User: How does this starting nanobody sit on its target, an acyl-CoA dehydrogenase from the Terrabacteria group?

Target: MPAPEQPSFERDVRPLFRELDVDSMSWLLDLTQRDQVAEHADSIVTQLEIGSMPCDGSWDEEQVALFRQWVAAGCPE

Starting nanobody: QVQLQESGGGLVQAGGSLRLSCAASGRIDSDSFMGWFRQAPGKEREFVATISLKTGKSYYTDSVKGRFTISRDNAKNTVYLQMNSLKPDDTAVYYCAAALLIPFNAGSESSWSYWGQGTQVTVSS

Backbone model:
Amino acid sequence: MPAPEQPSFERDVRPLFRELDVDSMSWLLDLTQRDQVAEHADSIVTQLEIGSMPCDGSWDEEQVALFRQWVAAGCPE
Amino acid sequence: QVQLQESGGGLVQAGGSLRLSCAASGRIDSDSFMGWFRQAPGKEREFVATISLKTGKSYYTDSVKGRFTISRDNAKNTVYLQMNSLKPDDTAVYYCAAALLIPFNAGSESSWSYWGQGTQVTVSS
């Protein structure tokens, strides 16, 4: 029986943000900090889905799905 | 749809103060962002300040840090720009802007979906 995937900010979400992404957002939030990402999670999801974040490339569908799963799980550490 | 109406512009002596207001109407919520741009004669419109309606965090262009303060009143769907120690170089039309999504490049006009009509601020020497 496959173990359910349990999304984690530190393991799964934080590595998705590149240093460039972190720098470009630093005026609003530190993308390396779970609480700050969670505070803006719905807006981030929408931006990822329409491809406007990050500005120089897009996450693939798997990465976006992982972020959505993390948000749906309550943004766990 | 969001409508934005600026007010509070005018003529002021250098060193003086003004407070701009921007009232938002329509469907805007706490996940939204509001901000101010300005356009001096013959120049491109430039970013001034922004605030997260959700968290109250704010960000300023360097030339106004320490002199301008952006604030919000979510009960009134209004943001304010308190402008102190005004200089002639602050003369511009000031525009309110809103984004329903995180403006990942706040300095880019394309990050902002709604715009007011602008209010003139003139700082005389």

Advisor: It has no reliable placement. All structures and outcomes here are computed predictions, with no binding measurements behind them. Numbering runs sequentially along each chain, not by an antibody scheme. Each mutant is compared with the template, the best nanobody so far.

User: What happens with serine 52 to histidine and serine 58 to isoleucine?

Advisor: The pair is predicted to be harmless but no help. These CDR2 mutations leave the placement uncertain, and the template stays.

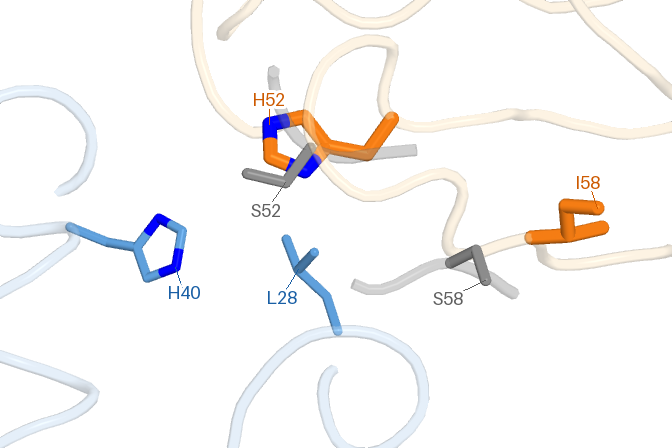
Serine 52 to histidine and serine 58 to isoleucine, with old side chains gray, new ones orange, and target Leu28 and His40 blue. Throughout, dashed lines are the polar contacts of just the one model drawn; the discussion ignores those that don't recur across predictions.

User: And alanine 106 to tryptophan with serine 111 to glutamine?

Advisor: This mutant outperforms in silico and becomes the template. A defined pose appears: in CDR3, Gln111 hydrogen-bonds to target Gln47 and Ser52, while Trp106 grazes target Ser24, Met25 and Trp27. Glutamine's longer polar reach may matter, though neither mutation is tested alone.

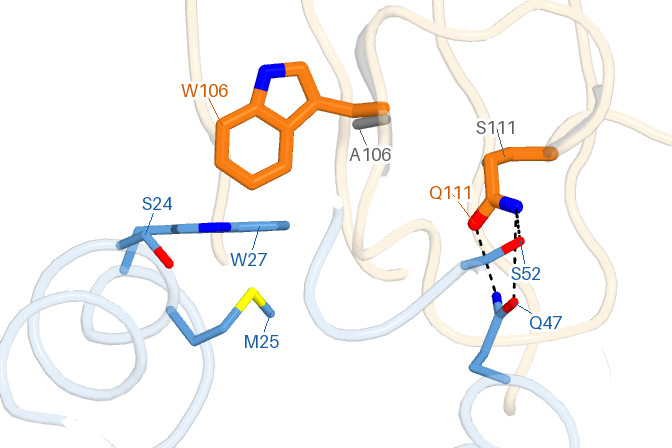
Alanine 106 to tryptophan and serine 111 to glutamine, overlaid on the new pose, with target Trp27, Gln47 and Ser52.

User: What about phenylalanine 104 to alanine?

Advisor: It is expected to hurt and is dropped. The CDR3 ring rests against target Met25, Ile44, Gln47 and Met53. Without it the pose becomes uncertain, suggesting that this template relies on that largely hydrophobic contact.

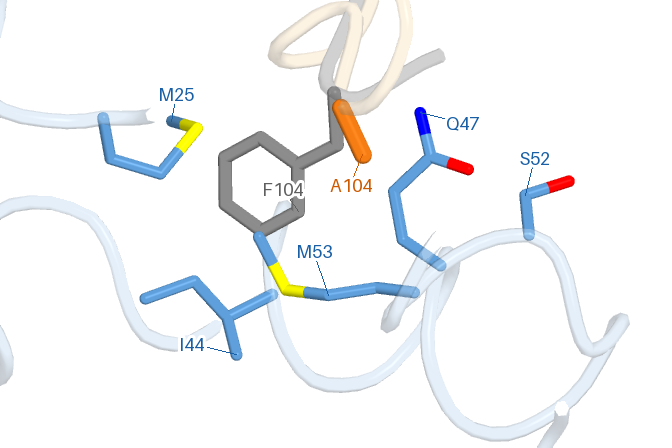
Phenylalanine 104 to alanine, with target Met25, Ile44 and Met53.

User: Lysine 54 to arginine, tyrosine 59 to glycine, isoleucine 102 to valine and phenylalanine 104 to leucine?

Advisor: Together they are predicted to be very harmful, so the template stays. There, Lys54 forms a salt bridge with target Glu39, Tyr59 meets target Trp27, and Ile102 lies against target Leu28, His40 and Ser43. Shrinking three packing side chains, Phe104 included, may be why the mutant has no dependable pose.

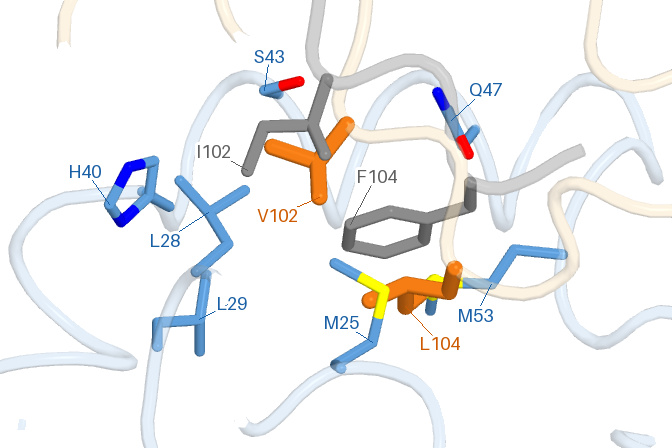
Isoleucine 102 to valine and phenylalanine 104 to leucine, with target Met25, Leu28 and His40.

User: How does threonine 55 to aspartate fare?

Advisor: It is expected to help and is kept. Thr55 in CDR2 only brushes target Leu28, and aspartate makes no lasting contact, so the contacts do not explain the gain.

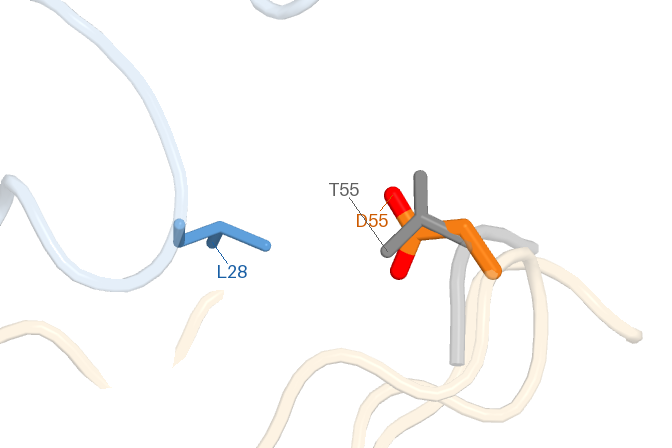
Threonine 55 to aspartate, with target Leu28.

User: And leucine 101 to tyrosine with phenylalanine 104 to alanine?

Advisor: This is expected to be a stronger binder, and both carry forward. Tyr101 in CDR3 covers target Ser43, Thr46 and Gln47, as leucine does, while Ala104 retains only target Met53. Since Ala104 alone hurts an earlier template, Tyr101 or Asp55 may make the phenylalanine dispensable.

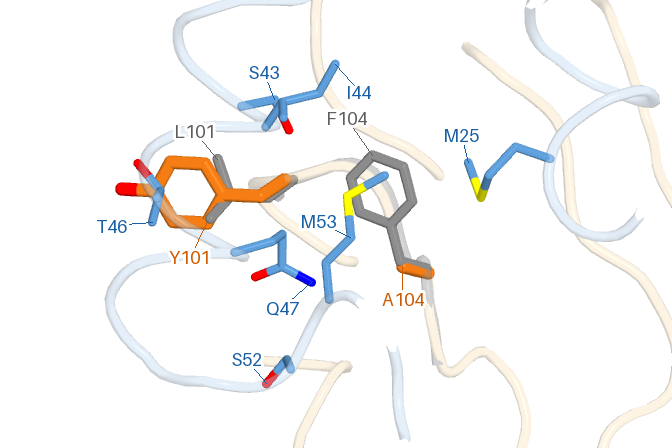
Leucine 101 to tyrosine and phenylalanine 104 to alanine, with target Thr46, Gln47 and Met53.

User: What does phenylalanine 33 to tyrosine do?

Advisor: It underperforms in silico and is set aside. This CDR1 ring keeps its contact with target Leu28 but loses target Trp27, which may be costly in this template.

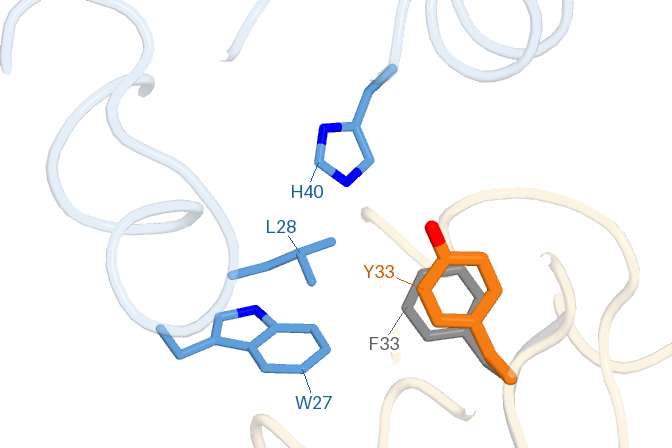
Phenylalanine 33 to tyrosine, with target Trp27 and Leu28.

User: Threonine 50 to alanine?

Advisor: That is expected to hurt badly, so threonine stays. Thr50 in CDR2 lies against target Trp27, and the mutant has no clear placement. With these neighbours, alanine may offer the indole ring too little support.

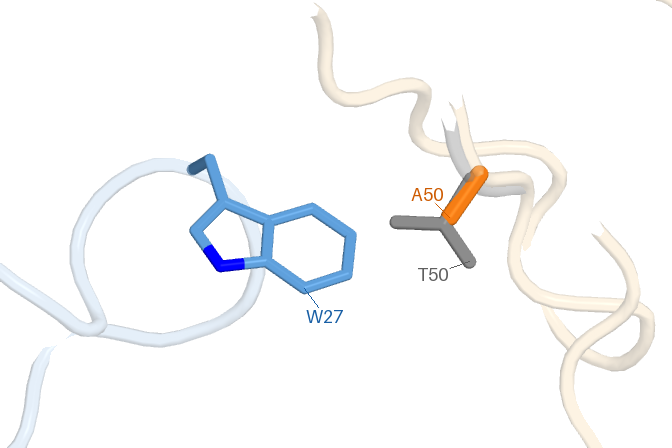
Threonine 50 to alanine, overlaid on the template's pose, with target Trp27.

User: What about tyrosine 59 to arginine and isoleucine 102 to leucine?

Advisor: A far weaker binder is expected, and neither is kept. Tyr59 contacts target Trp27, while Ile102 adds backbone hydrogen bonds with target Ser43 and Gln47 to its packing. Either the new charge or the shifted branching could explain why the pose becomes unreliable.

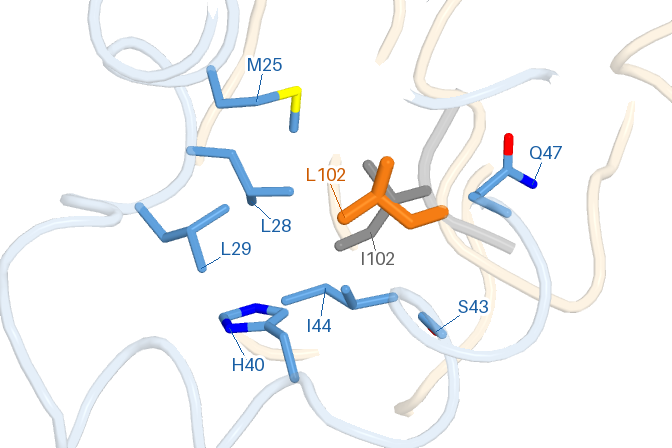
Isoleucine 102 to leucine, with target Leu28, His40, Ser43 and Gln47.

User: And tryptophan 106 back to alanine?

Advisor: The reversal is predicted to be helpful and is adopted. Trp106 leans on target Ser24, whereas alanine just skims target Trp27. Binder Lys57 gains target Trp27, binder Ile102 gains target Ile44, and binder Gln111 now bonds to the backbone of target Ser52. Binder Tyr101 and Asn105 lose target Ser43 and Cys55, respectively. Less bulk may let the loops settle better.

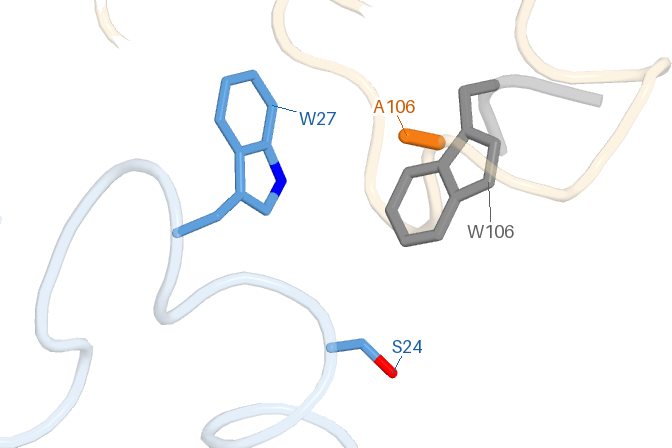
Tryptophan 106 to alanine, with target Ser24 and Trp27.

User: What does phenylalanine 33 to tyrosine do on this template?

Advisor: Here it outperforms in silico and is kept. Again the ring holds target Leu28 and loses target Trp27, so its own contacts cannot explain the different outcome. Perhaps binder Lys57, now against that tryptophan, covers the loss.

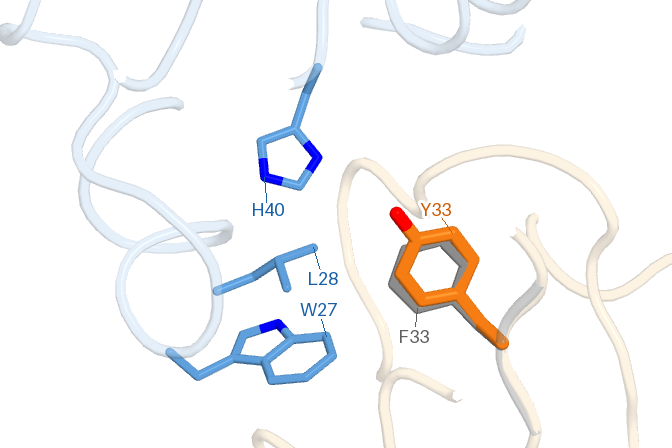
Phenylalanine 33 to tyrosine, with target Trp27, Leu28 and His40.

User: Threonine 50 to alanine with serine 58 to threonine?

Advisor: The pair is predicted to be very harmful and is discarded. Thr50 supports target Trp27, which Ser58 hardly reaches. The pose becomes uncertain, as with Ala50 alone, so Thr58 apparently offers no rescue.

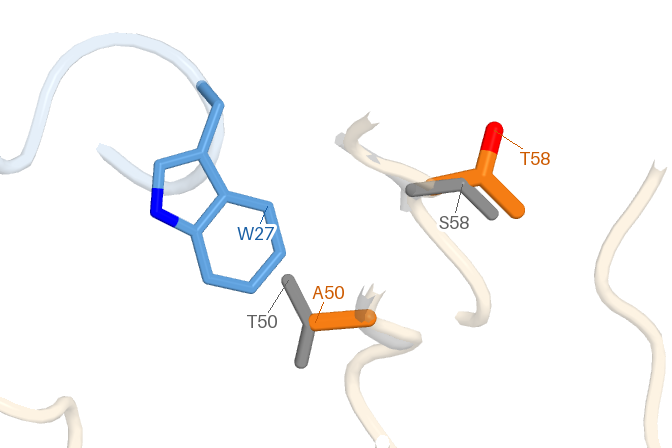
Threonine 50 to alanine and serine 58 to threonine, overlaid on the template's pose, with target Trp27.

User: How about tyrosine 33 to threonine, lysine 57 to tyrosine, serine 58 to isoleucine and isoleucine 102 to leucine?

Advisor: This mutant underperforms severely in silico, leaving the template unchanged. Binder Tyr33, Lys57 and Ile102 all touch target Leu28, and Lys57 hydrogen-bonds to its backbone. Disturbing that cluster plausibly costs the defined pose, though no single mutation can be blamed.

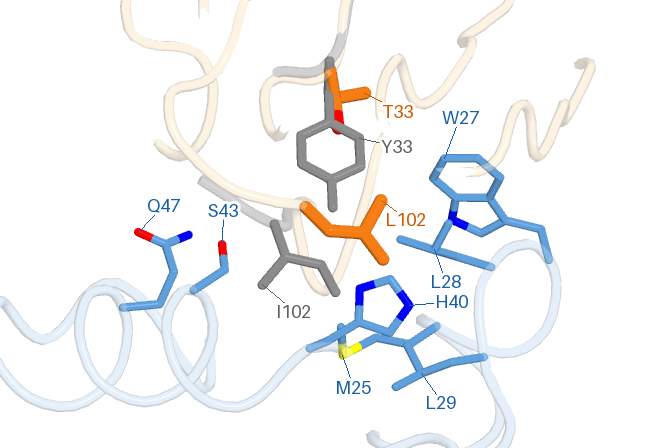
Tyrosine 33 to threonine and isoleucine 102 to leucine, overlaid on the template's pose, with target Leu28 and His40.

User: And threonine 50 to alanine, serine 58 to threonine, tyrosine 59 to isoleucine and glycine 107 to glutamate?

Advisor: The set is expected to help, and all four join the template. Ala50 and Ile59 sit against target Trp27 like their predecessors, Thr58 stays marginal, and Glu107 in CDR3 has no stable contact. Binder Asn105 and Ala106 gain packing against target Ser24 and Trp27, respectively. Since the first two mutations hurt as a pair, Ile59 or Glu107 presumably changes what fits around the tryptophan.

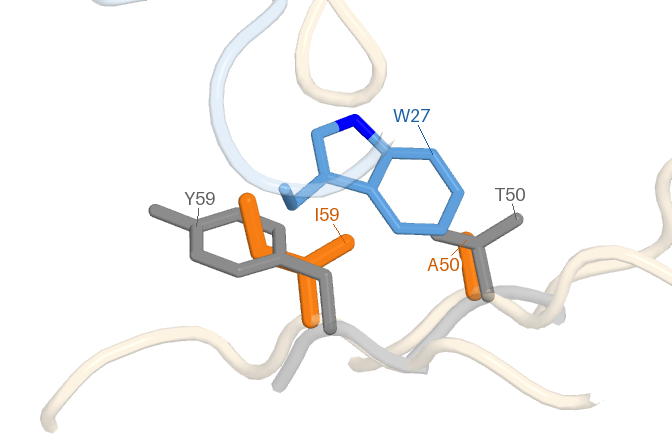
Threonine 50 to alanine and tyrosine 59 to isoleucine, with target Trp27.

User: Lysine 57 to isoleucine, threonine 58 to methionine, isoleucine 59 to phenylalanine and proline 103 to asparagine?

Advisor: This is expected to be a much weaker binder and is dropped. No trustworthy pose remains. Isoleucine lacks lysine's amine for bonding to the backbone of target Leu28, and Pro103, which only skims the target, may stiffen CDR3. These possible causes cannot be separated.

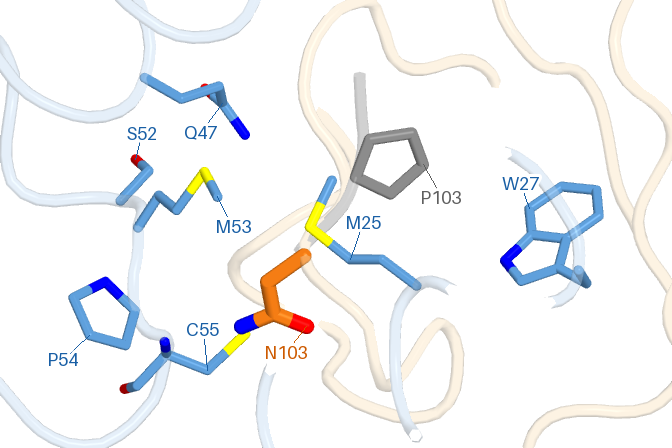
Proline 103 to asparagine, overlaid on the template's pose, with target Met25, Trp27 and Gln47.

User: What about asparagine 105 to threonine?

Advisor: It is predicted to be harmless, without enough gain to replace the template. Asn105 rests on target Ser24, while threonine only brushes target Ser24 and Cys55. Binder Gln111 also loses its packing against that cysteine, so these contacts seem secondary.

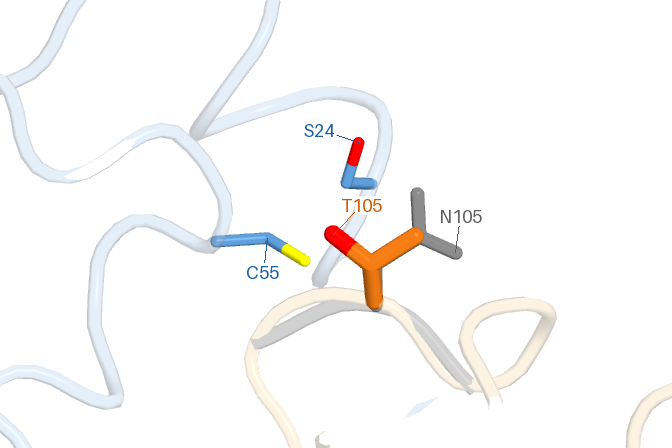
Asparagine 105 to threonine, with target Ser24 and Cys55.

User: Serine 52 to phenylalanine with alanine 104 to leucine?

Advisor: They are expected to hurt and are left out. Phe52 firms up a faint contact with target Leu28, and Leu104 trades target Met53 for Met25, Gln47 and Leu48. Binder Gln111 gains a backbone hydrogen bond to target Gln47, but binder Ile102 loses its own. Binder Lys57 and Gln111 also lose packing against target Leu28 and Cys55, respectively. The added bulk may displace more useful contacts.

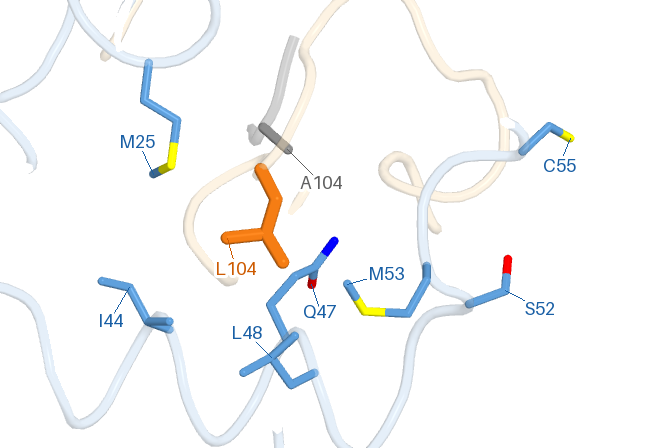
Alanine 104 to leucine, with target Met25, Gln47, Leu48 and Met53.

User: And threonine 58 to valine with alanine 106 to leucine?

Advisor: The mutant underperforms by a wide margin in silico and is not kept. Both positions keep their contact with target Trp27, faint for 58. However, binder Lys57, Ile102 and Asn105 lose target Trp27, Ile44 and Ser24, respectively, while binder Tyr101 and Gln111 regain earlier contacts with target Ser43 and Ser52. This resembles the Trp106 arrangement, pointing to bulk at 106, though Val58 may contribute.

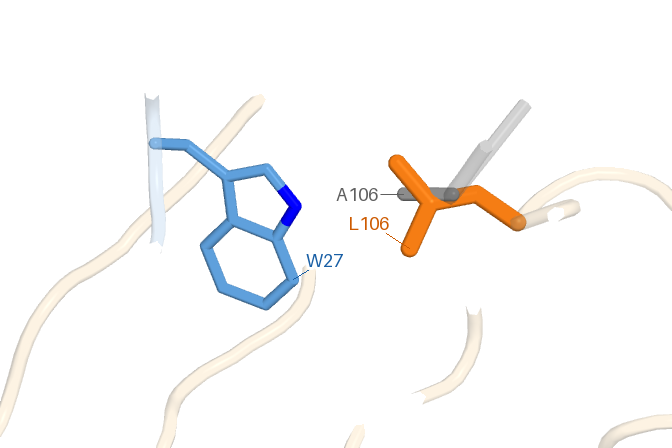
Alanine 106 to leucine, with target Trp27.

User: Lysine 57 to phenylalanine with isoleucine 59 to methionine?

Advisor: They are predicted to be very harmful, so the template stands. Both original residues flank target Trp27, and the mutant cannot be placed reliably. Losing lysine's hydrogen bond or isoleucine's compact shape could be responsible.

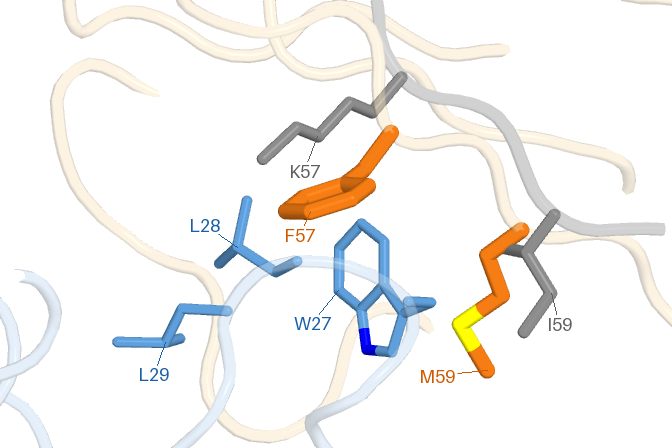
Lysine 57 to phenylalanine and isoleucine 59 to methionine, with target Trp27 and Leu28.

User: Which design is best overall?

Advisor: The current template: QVQLQESGGGLVQAGGSLRLSCAASGRIDSDSYMGWFRQAPGKEREFVAAISLKDGKTIYTDSVKGRFTISRDNAKNTVYLQMNSLKPDDTAVYYCAAALYIPANAESESQWSYWGQGTQVTVSS

It carries Tyr33, Ala50, Asp55, Thr58, Ile59, Tyr101, Ala104, Glu107 and Gln111. It far outperforms the start in silico, with a confidently predicted interface.

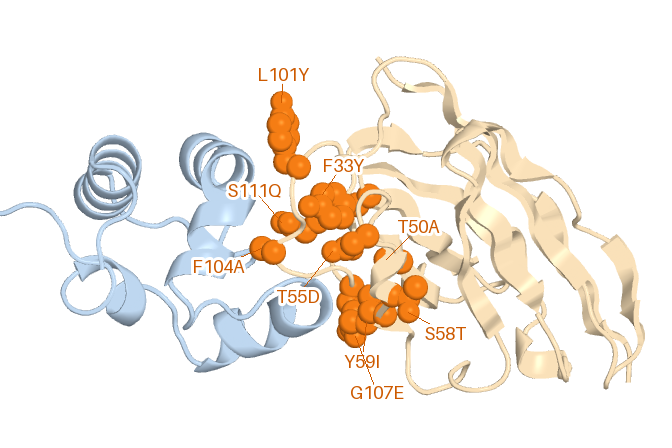
The final complex, with the target pale blue, the binder pale orange, and side chains differing from the start as orange spheres.

User: What does this target want from a binder?

Advisor: The predictions favor snug packing around target Trp27 and Leu28. The binder supplies it with an aromatic ring at 33, compact Ala50, Ile59 and Ala106, and Lys57, which combines a long nonpolar stem with a hydrogen-bond donor.

Along the target helix bearing Ser43 and Gln47, they favor the binder's broad Tyr101, beta-branched Ile102 with its backbone hydrogen bonds, and long, polar Gln111. Small Ala104 then suffices against target Met53.

They disfavor bulk at binder position 106, and enlarging 52 and 104 together. Every mutant replacing Lys57 or Ile102 fares far worse, although always alongside other mutations. Preferences at 33, 50 and 104 depend on the rest of the binder, so a mutation predicted to hurt one template can belong in another.